The target is the NHR domain of human Neuralized-like protein 4: GGELHPRTGRLVSLSACGRTARRQQPGQEFNHGLVLSREPLRDGRVFTVRIDRKVNSWSGSIEIGVTALDPSVLDFPSSATGLKGGSWVVSGCSVLRDGRSVLEEYGQDLDQLGEGDRVGVERTVAGELRLWVNGRDCGVAATGLPPRVWAVVDLYGKCTQITVLPP

The starting binder is a nanobody of 121 residues: QVQLVESGGALVQPGGSLRLSCAASGFTLDDGTTRWYRQAPGKEREWVAGISFESGLTKYEDSVKGRFTISRDDARNTVYLQMNSLKPEDTAVYYCAKRELPPGGERKTYWGQGTQVTVSS

Folding the sequences together gives this model.
């Protein structure tokens, strides 16, 4: 359950075990760092990553969420805000549905997280999206999630490396 | 040049009303979110209200809910904060900020310089 899908954004390299993702060219590019979980989420289980590396370039940082888009056939957009077709992404403290804000001032500002911080997403048995930061439940971000979703992590902007942690 | 300019701050008695404006120049307020923050003397800047351009959804900090209304006028490229039933605790410099969320673009936050609101008898 802790592996990333081998299809990724264009600049991502994955570790041999598939749990660590790094965005190449961190001083030249802030896009193309999109990764998804290998398997769909299991209800009630939190998919958690640790932020391993950040750079001081760029505005913005890690984005995380879920998508109903199957990574095996997905045409990867340049960033998570380009995911349509049943995607919910937290950017900063905004929850986006298919790239449009549907909730503001949610959770903790992800742009302020540092190296060593943990961030995770959960689809509850009730079909809710929940964000977890350093073990703290930030509450309901969205409802009515499709039954099959994959976790999405964007090594966006300042965030250049993450590792999936065991449940 | 990209700018946000706040205006409308004034001295007002408790129970009064003010409307603040946040006018954008050098870009269009047509994506992401625009937010109002405030900072009282000796305190940290705190979020007050926000509006999502795509969906039009609004959200408010609990202490201003029901008293403040955020809105936008796309023809004037301006976001407003209508403040009613003002209290001395609302005294602060009010700032607007815009976080851009363009597909494929950088998530930048632009800040205005602020406008002073003072609520006292």
């Amino acid at each position: 359950g802790g592996e990333l899908h081998p299809r990724t954004g264009r600049l991502v390299s994955l570790s041999a075990c598939g749990r660590t993702a790094r965005r190449q060219q961190p001083g030249q590019e802030f896009n193309h760092g999109l990764v998804l979980s290998r398997e769909p989420l299991r209800d009630g289980r939190v998919f958690t990553v640790r932020i391993d590396r950040k750079v001081n370039s760029w505005s913005g940082s890690i984005e995380i969420g879920v998508t109903a888009l199957d990574p095996s056939v997905l045409d990867f957009p340049s960033s998570a805000t380009g995911l349509k077709g049943g995607s919910w992404v937290v950017s900063g403290c905004s929850v986006l549905r298919d790239g449009r804000s549907v909730l503001e001032e949610y959770g903790q500002d992800l742009d302020q997280l540092g190296e060593g911080d943990r961030v995770g997403v959960e689809r509850t048995v009730a079909g809710e999206l929940r964000l977890w930061v350093n073990g703290r439940d930030c509450g309901v971000a969205a409802t009515g999630l499709p039954p099959r979703v994959w976790a999405v992590v964007d090594l966006y902007g300042k965030c250049t490396q993450i590792t999936v942690l065991p449940p | 040049q990209v700018q946000l300019v706040e205006s409308g701050g004034a001295l007002v008695q408790p129970g009064g009303s003010l409307r603040l404006s946040c006018a954008a120049s050098g870009f269009t307020l047509d994506d992401g979110t625009t937010r109002w923050y405030r900072q009282a003397p000796g305190k940290e800047r705190e979020w007050v209200a926000g509006i999502s351009f795509e969906s039009g959804l609004t959200k408010y900090e609990d202490s201003v809910k029901g008293r403040f209304t955020i809105s936008r006028d796309d023809a004037r490229n301006t976001v407003y904060l209508q403040m009613n039933s003002l209290k001395p605790e609302d005294t602060a410099v009010y700032y607007c900020a815009k976080r851009e969320l363009p597909p494929g673009g950088e998530r930048k936050t632009y800040w205005g310089q602020g406008t002073q609101v003072t609520v006292s008898s």

The site spans strands and loops of the target. It offers the acidic side chains E63, E104, E105 and D111, the hydroxyls of S59, S79, T81 and S91, and nonpolar surface at F30, L96 and Y156. The nanobody's CDR1 and CDR2 lie near target E104 and E105, while CDR3 reaches across the rest. Residues are numbered sequentially along each chain, not by an antibody scheme.

All structures and changes in binding described here are computed predictions, not experimental observations. Each variant is made from and compared with the template, the best design up to that point. Mutations always refer to the binder.

## Variant 1

R35V removes a CDR1 arginine that forms a salt bridge with target E104 and a hydrogen bond with target S94. In CDR3, P102N replaces a proline grazing target T81, and G104E a glycine whose backbone bonds to target N31. Computed binding goes down sharply. No reliable pose emerges; losing the arginine's charge pair is a plausible cause, though the CDR3 mutations may contribute.

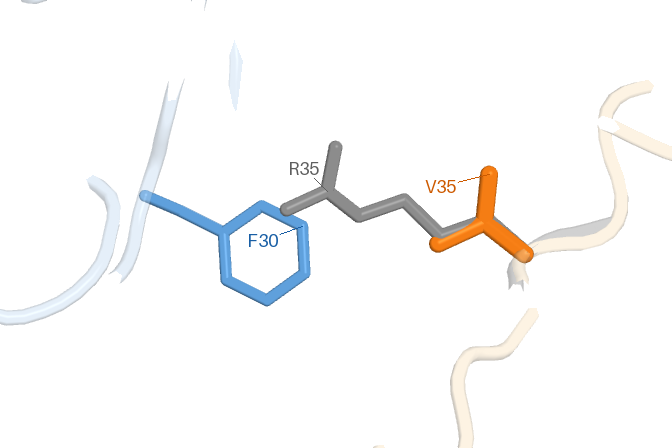
R35V near target F30, with the old binder laid onto the new pose, the old side chain in gray, the new in orange and the target in blue. Throughout, dashed lines are the polar contacts of just the one model drawn; the discussion ignores those that don't recur across predictions.

## Variant 2

T33S and L101I alter residues resting against target E104 and L96, respectively. L57Y and K108Y alter residues that only brush target V102 and S59. The variant is a better predicted binder and becomes the template.

Binder S33 now hydrogen-bonds to target E105, and binder Y57 lies against the same glutamate. Binder I101 and Y108 keep their predecessors' partners, while a few contacts elsewhere disappear, including the bond from R35 to target S94. Closer engagement of target E105 may explain the gain, but no mutation can be credited alone.

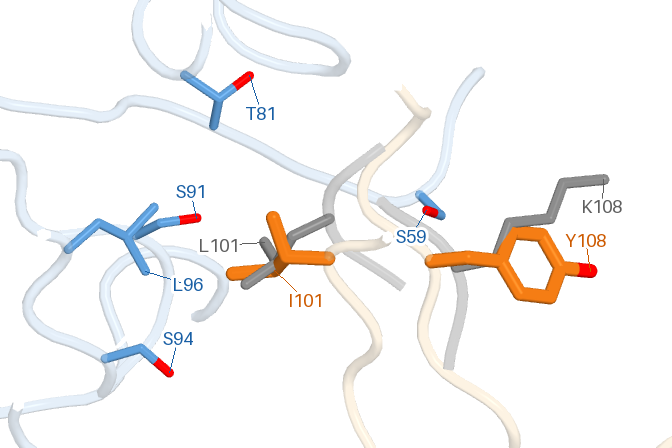
L101I and K108Y with target S59, T81, S91, S94 and L96.

## Variant 3

S52A removes a CDR2 hydroxyl beside target E104, while T34L and G104S change residues with no stable contact in this template. The combination comes out ahead in the prediction, and all three mutations are carried forward. Binder A52 stays against target E104, and the backbone of binder S104 bonds to target N31. That bond may help, as may an indirect effect of binder L34, which has no steady partner.

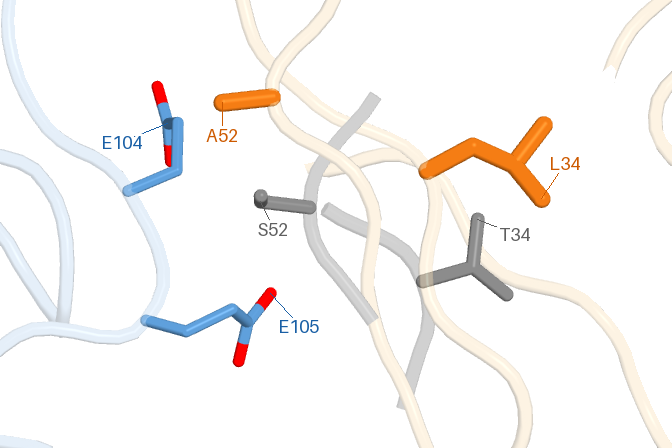
S52A and T34L with target E104 and E105.

## Variant 4

R99Q replaces a CDR3 arginine that pairs with target D111 and hydrogen-bonds to target S91. S33K replaces a serine here bonded to target E104, P103L a proline whose backbone bonds to target S79 and T81, and Y108H a tyrosine skimming target S59. This is expected to be a much weaker binder. It cannot be placed with confidence, and the lost charge at position 99 is one suspect among several.

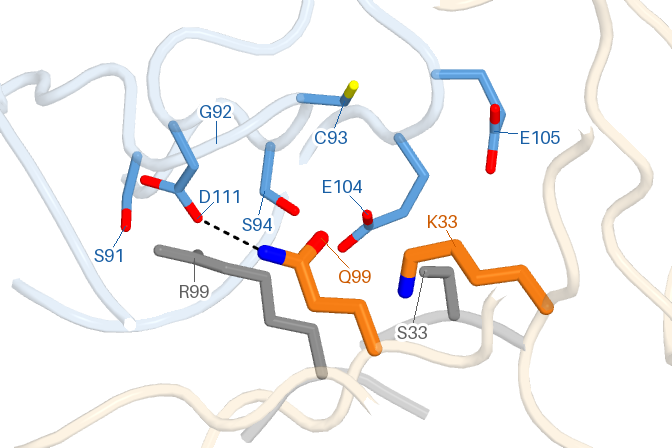
R99Q and S33K with target S91, G92, E104, E105 and D111.

## Variant 5

P102F alone replaces a CDR3 proline whose backbone hydrogen-bonds to target T81. Computed binding goes up, and the mutation joins the template.

The phenylalanine itself finds no lasting partner. Elsewhere, binder R35, A52 and R99 gain contact with target C93, E105 and S91, respectively, while binder E106 loses its hold on target W58 and S59. Proline restricts the backbone, so its removal may let the loop settle differently.

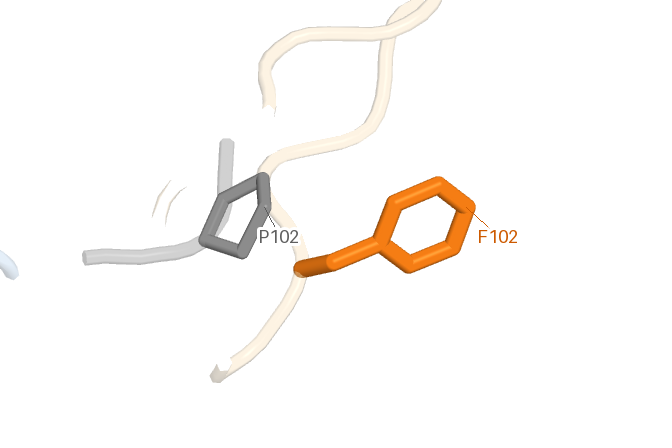
P102F, with no target residue close enough to draw.

## Variant 6

R99Q and R107H remove arginines that share target E63 and also pair with target D111 and D154, respectively. E106V replaces a glutamate lying against target F30. The result is a far poorer predicted binder, with no dependable pose. Glutamine is neutral and histidine mostly so, which probably leaves these target carboxylates without a countercharge.

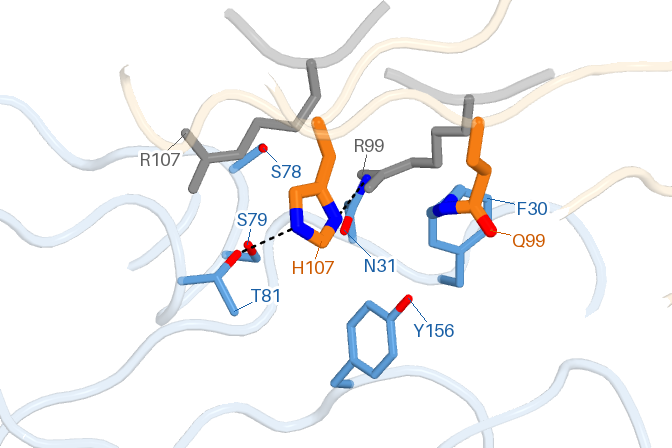
R107H and R99Q, the old binder overlaid on the new pose, with target F30, N31, S79, T81 and Y156.

## Variant 7

T109I replaces a threonine whose backbone bonds to target S59. It comes with T58A, E100V and P103S, at positions lacking steady contacts. Predicted binding is about unchanged, and the template stays. Binder I109 only grazes target S59 and D111. Binder K59 gains contacts with target E105 as R35 and Y57 lose packing there, so the shifts may cancel.

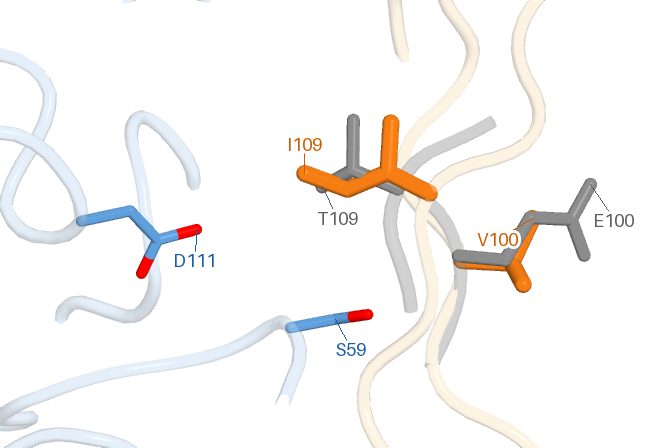
T109I and E100V with target S59 and D111.

## Variant 8

D30S removes a CDR1 carboxylate that has no regular partner on the target. The variant comes out level in the prediction and is not adopted. The serine also stays clear of the target, suggesting that this charge matters little.

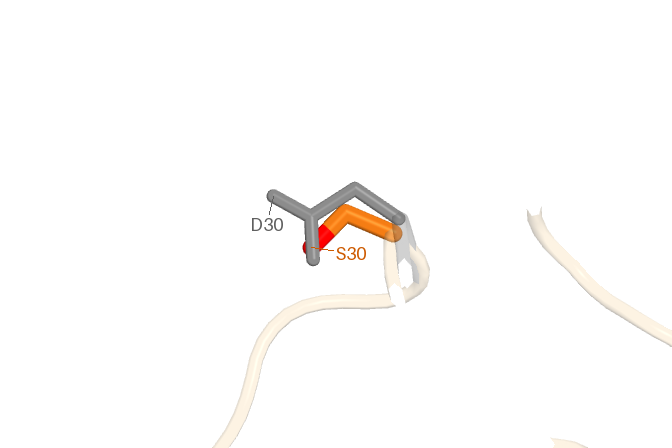
D30S, with no target residue within drawing distance.

## Variant 9

R99L removes the arginine paired with target E63 and D111, and E106D shortens the side chain on target F30. I51Y enlarges a residue just touching target E105, and T109G replaces one whose backbone bonds to target S59. Computed binding falls steeply, and the pose is uncertain. Leucine cannot form salt bridges, which again points to binder R99 without isolating it.

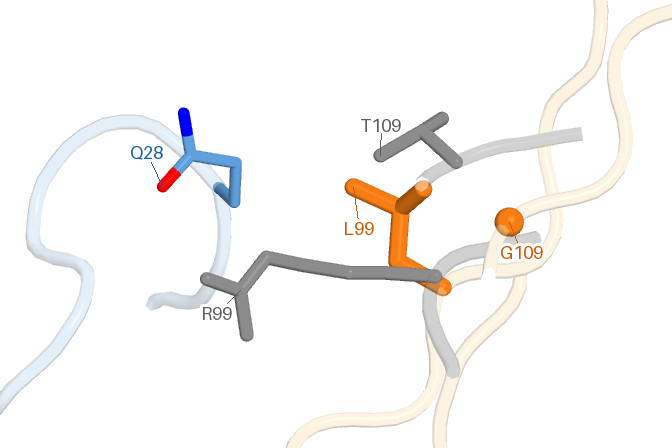
R99L and T109G, the old binder overlaid on the new pose, with target Q28.

## Variant 10

P103S, now by itself, replaces a CDR3 proline with no persistent target contact. It comes out far behind in the prediction, without a trustworthy pose. The contacts do not explain this. Proline may help shape the loop, but the same mutation is tolerated in variant 7, so any such role depends on the surrounding sequence.

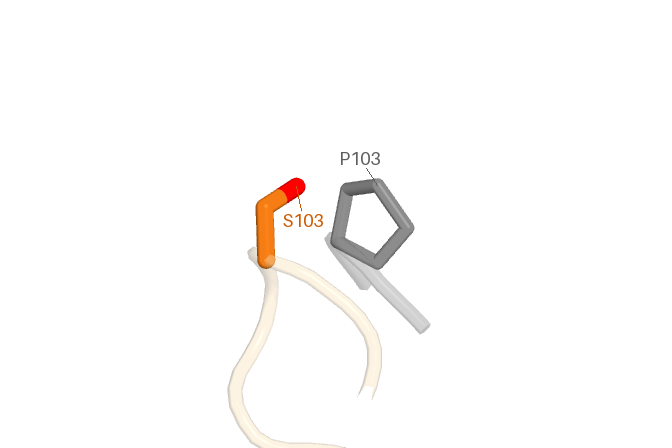
P103S, the old binder overlaid on the new pose, with no target residue near enough to draw.

## Variant 11

G50R puts a long, positive side chain on a CDR2 glycine that lightly touches target E105. The variant is expected to bind much more weakly, and no convincing complex forms. Although arginine complements glutamate in charge, there is probably too little room for it here.

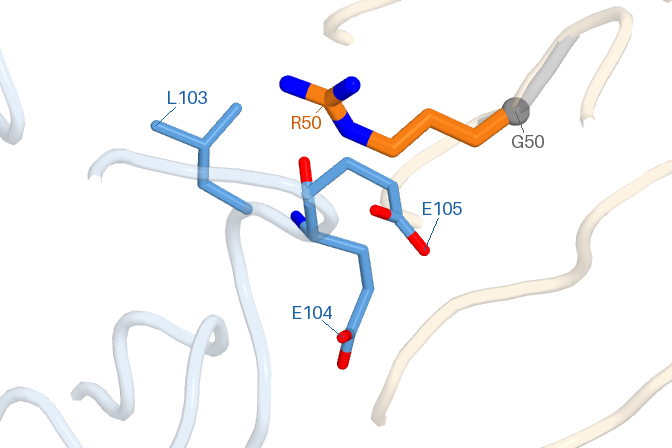
G50R, the old binder overlaid on the new pose, with target L103, E104 and E105.

## Variant 12

T109I, on its own, changes the residue whose backbone bonds to target S59. It is probably a poorer predicted binder and is not kept. The bond gives way to glancing contact with target S59 and D111, and binder R35 shifts its packing from target C93 and E105 to D109. Losing the bond may carry a cost that the other mutations in variant 7 offset.

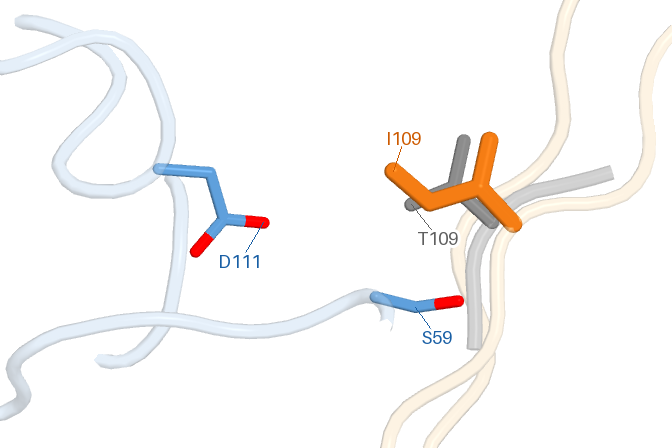
T109I with target S59 and D111.

## Variant 13

S33H replaces the serine that hydrogen-bonds to target E104 and E105. Computed binding holds about steady, and the template is retained. Histidine still bonds to target E104 and rests against E105, so a larger hydrogen-bond donor appears to serve comparably.

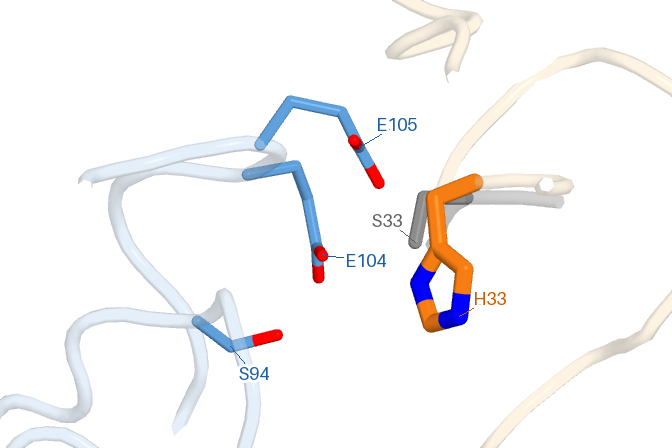
S33H with target S94, E104 and E105.

## Variant 14

A52S restores a hydroxyl against target E104 and E105, and F53L changes a neighbour with no steady contact. Y108E and T109I alter the residues at target S59. Together they come out behind in the prediction.

Binder E108 hydrogen-bonds to target S59, but I109 trades its backbone bond for contact with target D111. Binder S52 loses target E105, and S33 packs less against the glutamate pair. These losses plausibly outweigh the new bond.

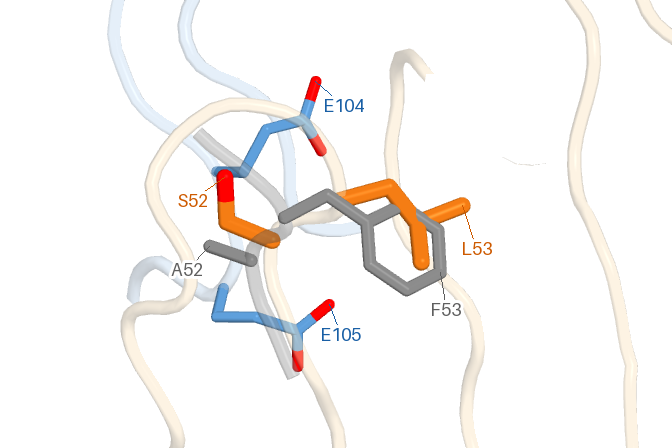
A52S and F53L with target E104 and E105.

## Variant 15

R99Q and R107W remove the arginines serving target E63, D111 and D154. A52N enlarges the alanine against target E104 and E105, and Y108S removes the ring beside target S59. Computed binding drops greatly, leaving no well-defined pose. Tryptophan offers broad surface but no charge, so lost salt bridges are a likely contributor.

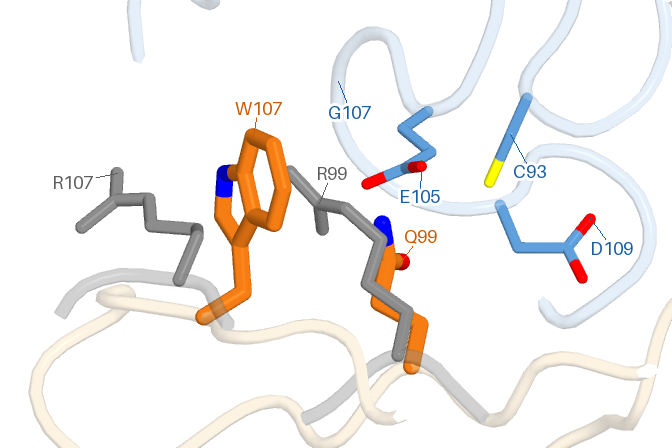
R107W and R99Q, the old binder overlaid on the new pose, with target C93, E105, G107 and D109.

## Variant 16

E106L and Y108K change the side chains on target F30 and S59, and L34I one at the fringe of target E105. This is a much poorer predicted binder. Each new residue stays beside its old partner, yet binder S33 loses its bond to target E104 and its packing on both glutamates. A disturbed CDR1 or the altered charge of CDR3 could be responsible.

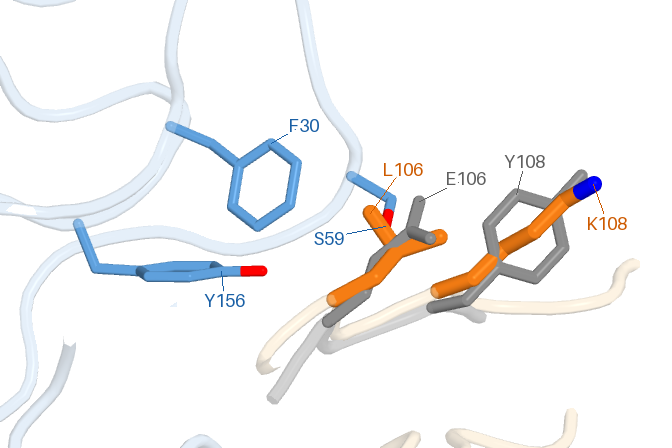
E106L and Y108K with target F30, S59 and Y156.

## Variant 17

Y57L and Y108E remove the rings against target E105 and S59, while E106F replaces the glutamate on target F30. The variant trails far behind in the prediction. Binder F106 still meets target F30 and E108 bonds to target S59, but L57 makes no steady contact, and A52 loses target E105. Looser CDR2 packing may contribute, as may the missing glutamate at position 106.

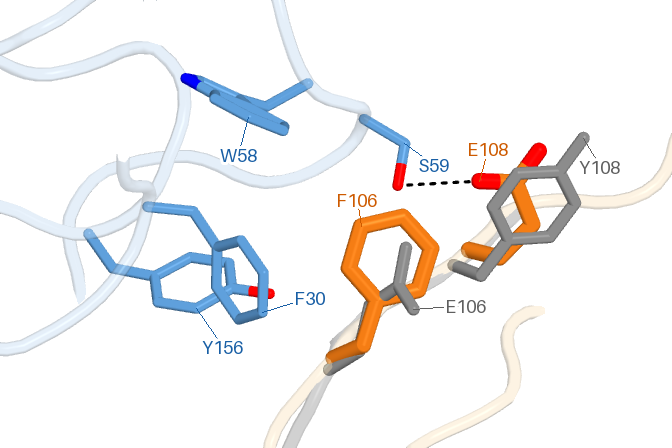
E106F and Y108E with target F30, W58, S59 and Y156.

## Variant 18

Y108I exchanges the ring against target S59 for a branched aliphatic group. Expected binding is much the same, and the template stands. Isoleucine only brushes target S59, which suggests that the ring's contact adds little.

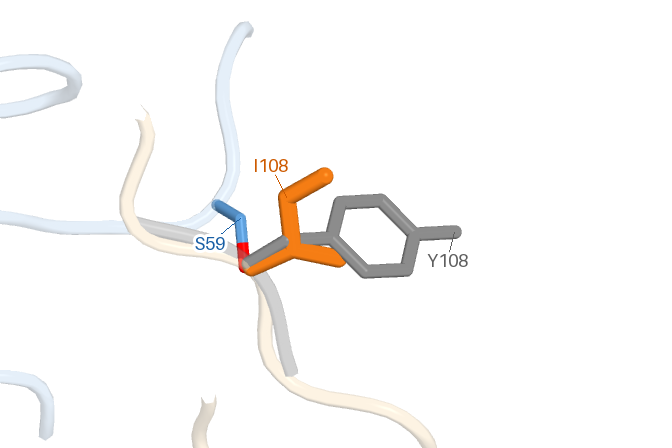
Y108I with target S59.

## Variant 19

R107I removes an arginine that pairs with target E63 and D154, bonds to target S79 and T81, and lies against target Y156. G105F enlarges a glycine skirting target T81 and Y156, and A52N the alanine at target E104 and E105. Computed binding goes down heavily, with no credible pose. Isoleucine cannot reproduce the arginine's polar network, and the added bulk elsewhere may also interfere.

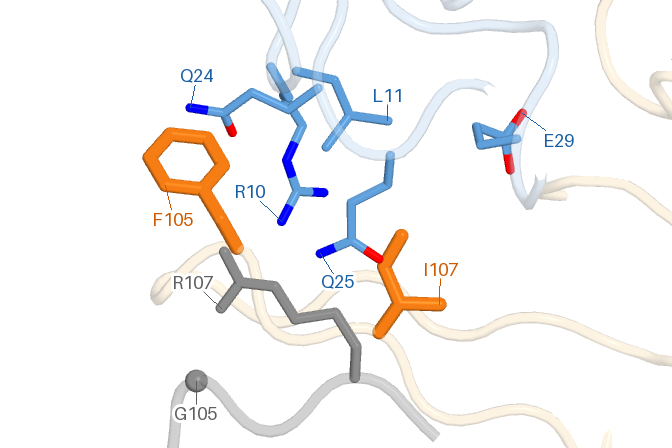
R107I and G105F, the old binder overlaid on the new pose, with target R10, L11, Q24, Q25 and E29.

## The resulting design

The best design is variant 5: QVQLVESGGALVQPGGSLRLSCAASGFTLDDGSLRWYRQAPGKEREWVAGIAFESGYTKYEDSVKGRFTISRDDARNTVYLQMNSLKPEDTAVYYCAKREIFPSGERYTYWGQGTQVTVSS

It carries T33S, T34L, S52A, L57Y, L101I, P102F, G104S and K108Y. It is a far better predicted binder than the starting nanobody, and its interface is modelled with moderate confidence.

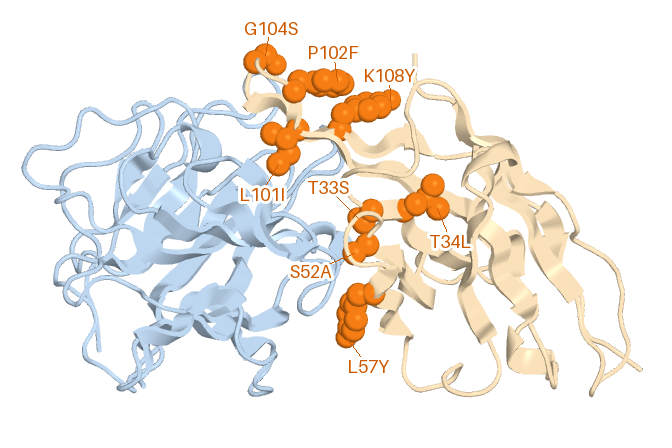
The final complex, with the target pale blue, the binder pale orange and side chains that differ from the start as orange spheres.

## What the target wants

The predictions favor arginines at binder positions 99 and 107, where they meet target E63, D111 and D154 and hydrogen-bond to nearby hydroxyls. Every variant lacking either fares far worse, although each also carries other mutations. Around target E104 and E105, the favored binder has a hydrogen-bond donor such as serine or histidine at 33, arginine at 35, a small residue at 52 and tyrosine at 57. An aliphatic side chain at binder position 101 covers target L96.

Elsewhere in CDR3, the predictions prefer phenylalanine to proline at 102 and probably threonine to isoleucine at 109, while 108 accepts tyrosine or isoleucine. Proline at 103 and glutamate at 106 are safer kept, though the first depends on context and the second is never changed alone. Arginine in place of binder G50 is strongly disfavored: even on this acidic surface, positive charge appears useful only where it fits.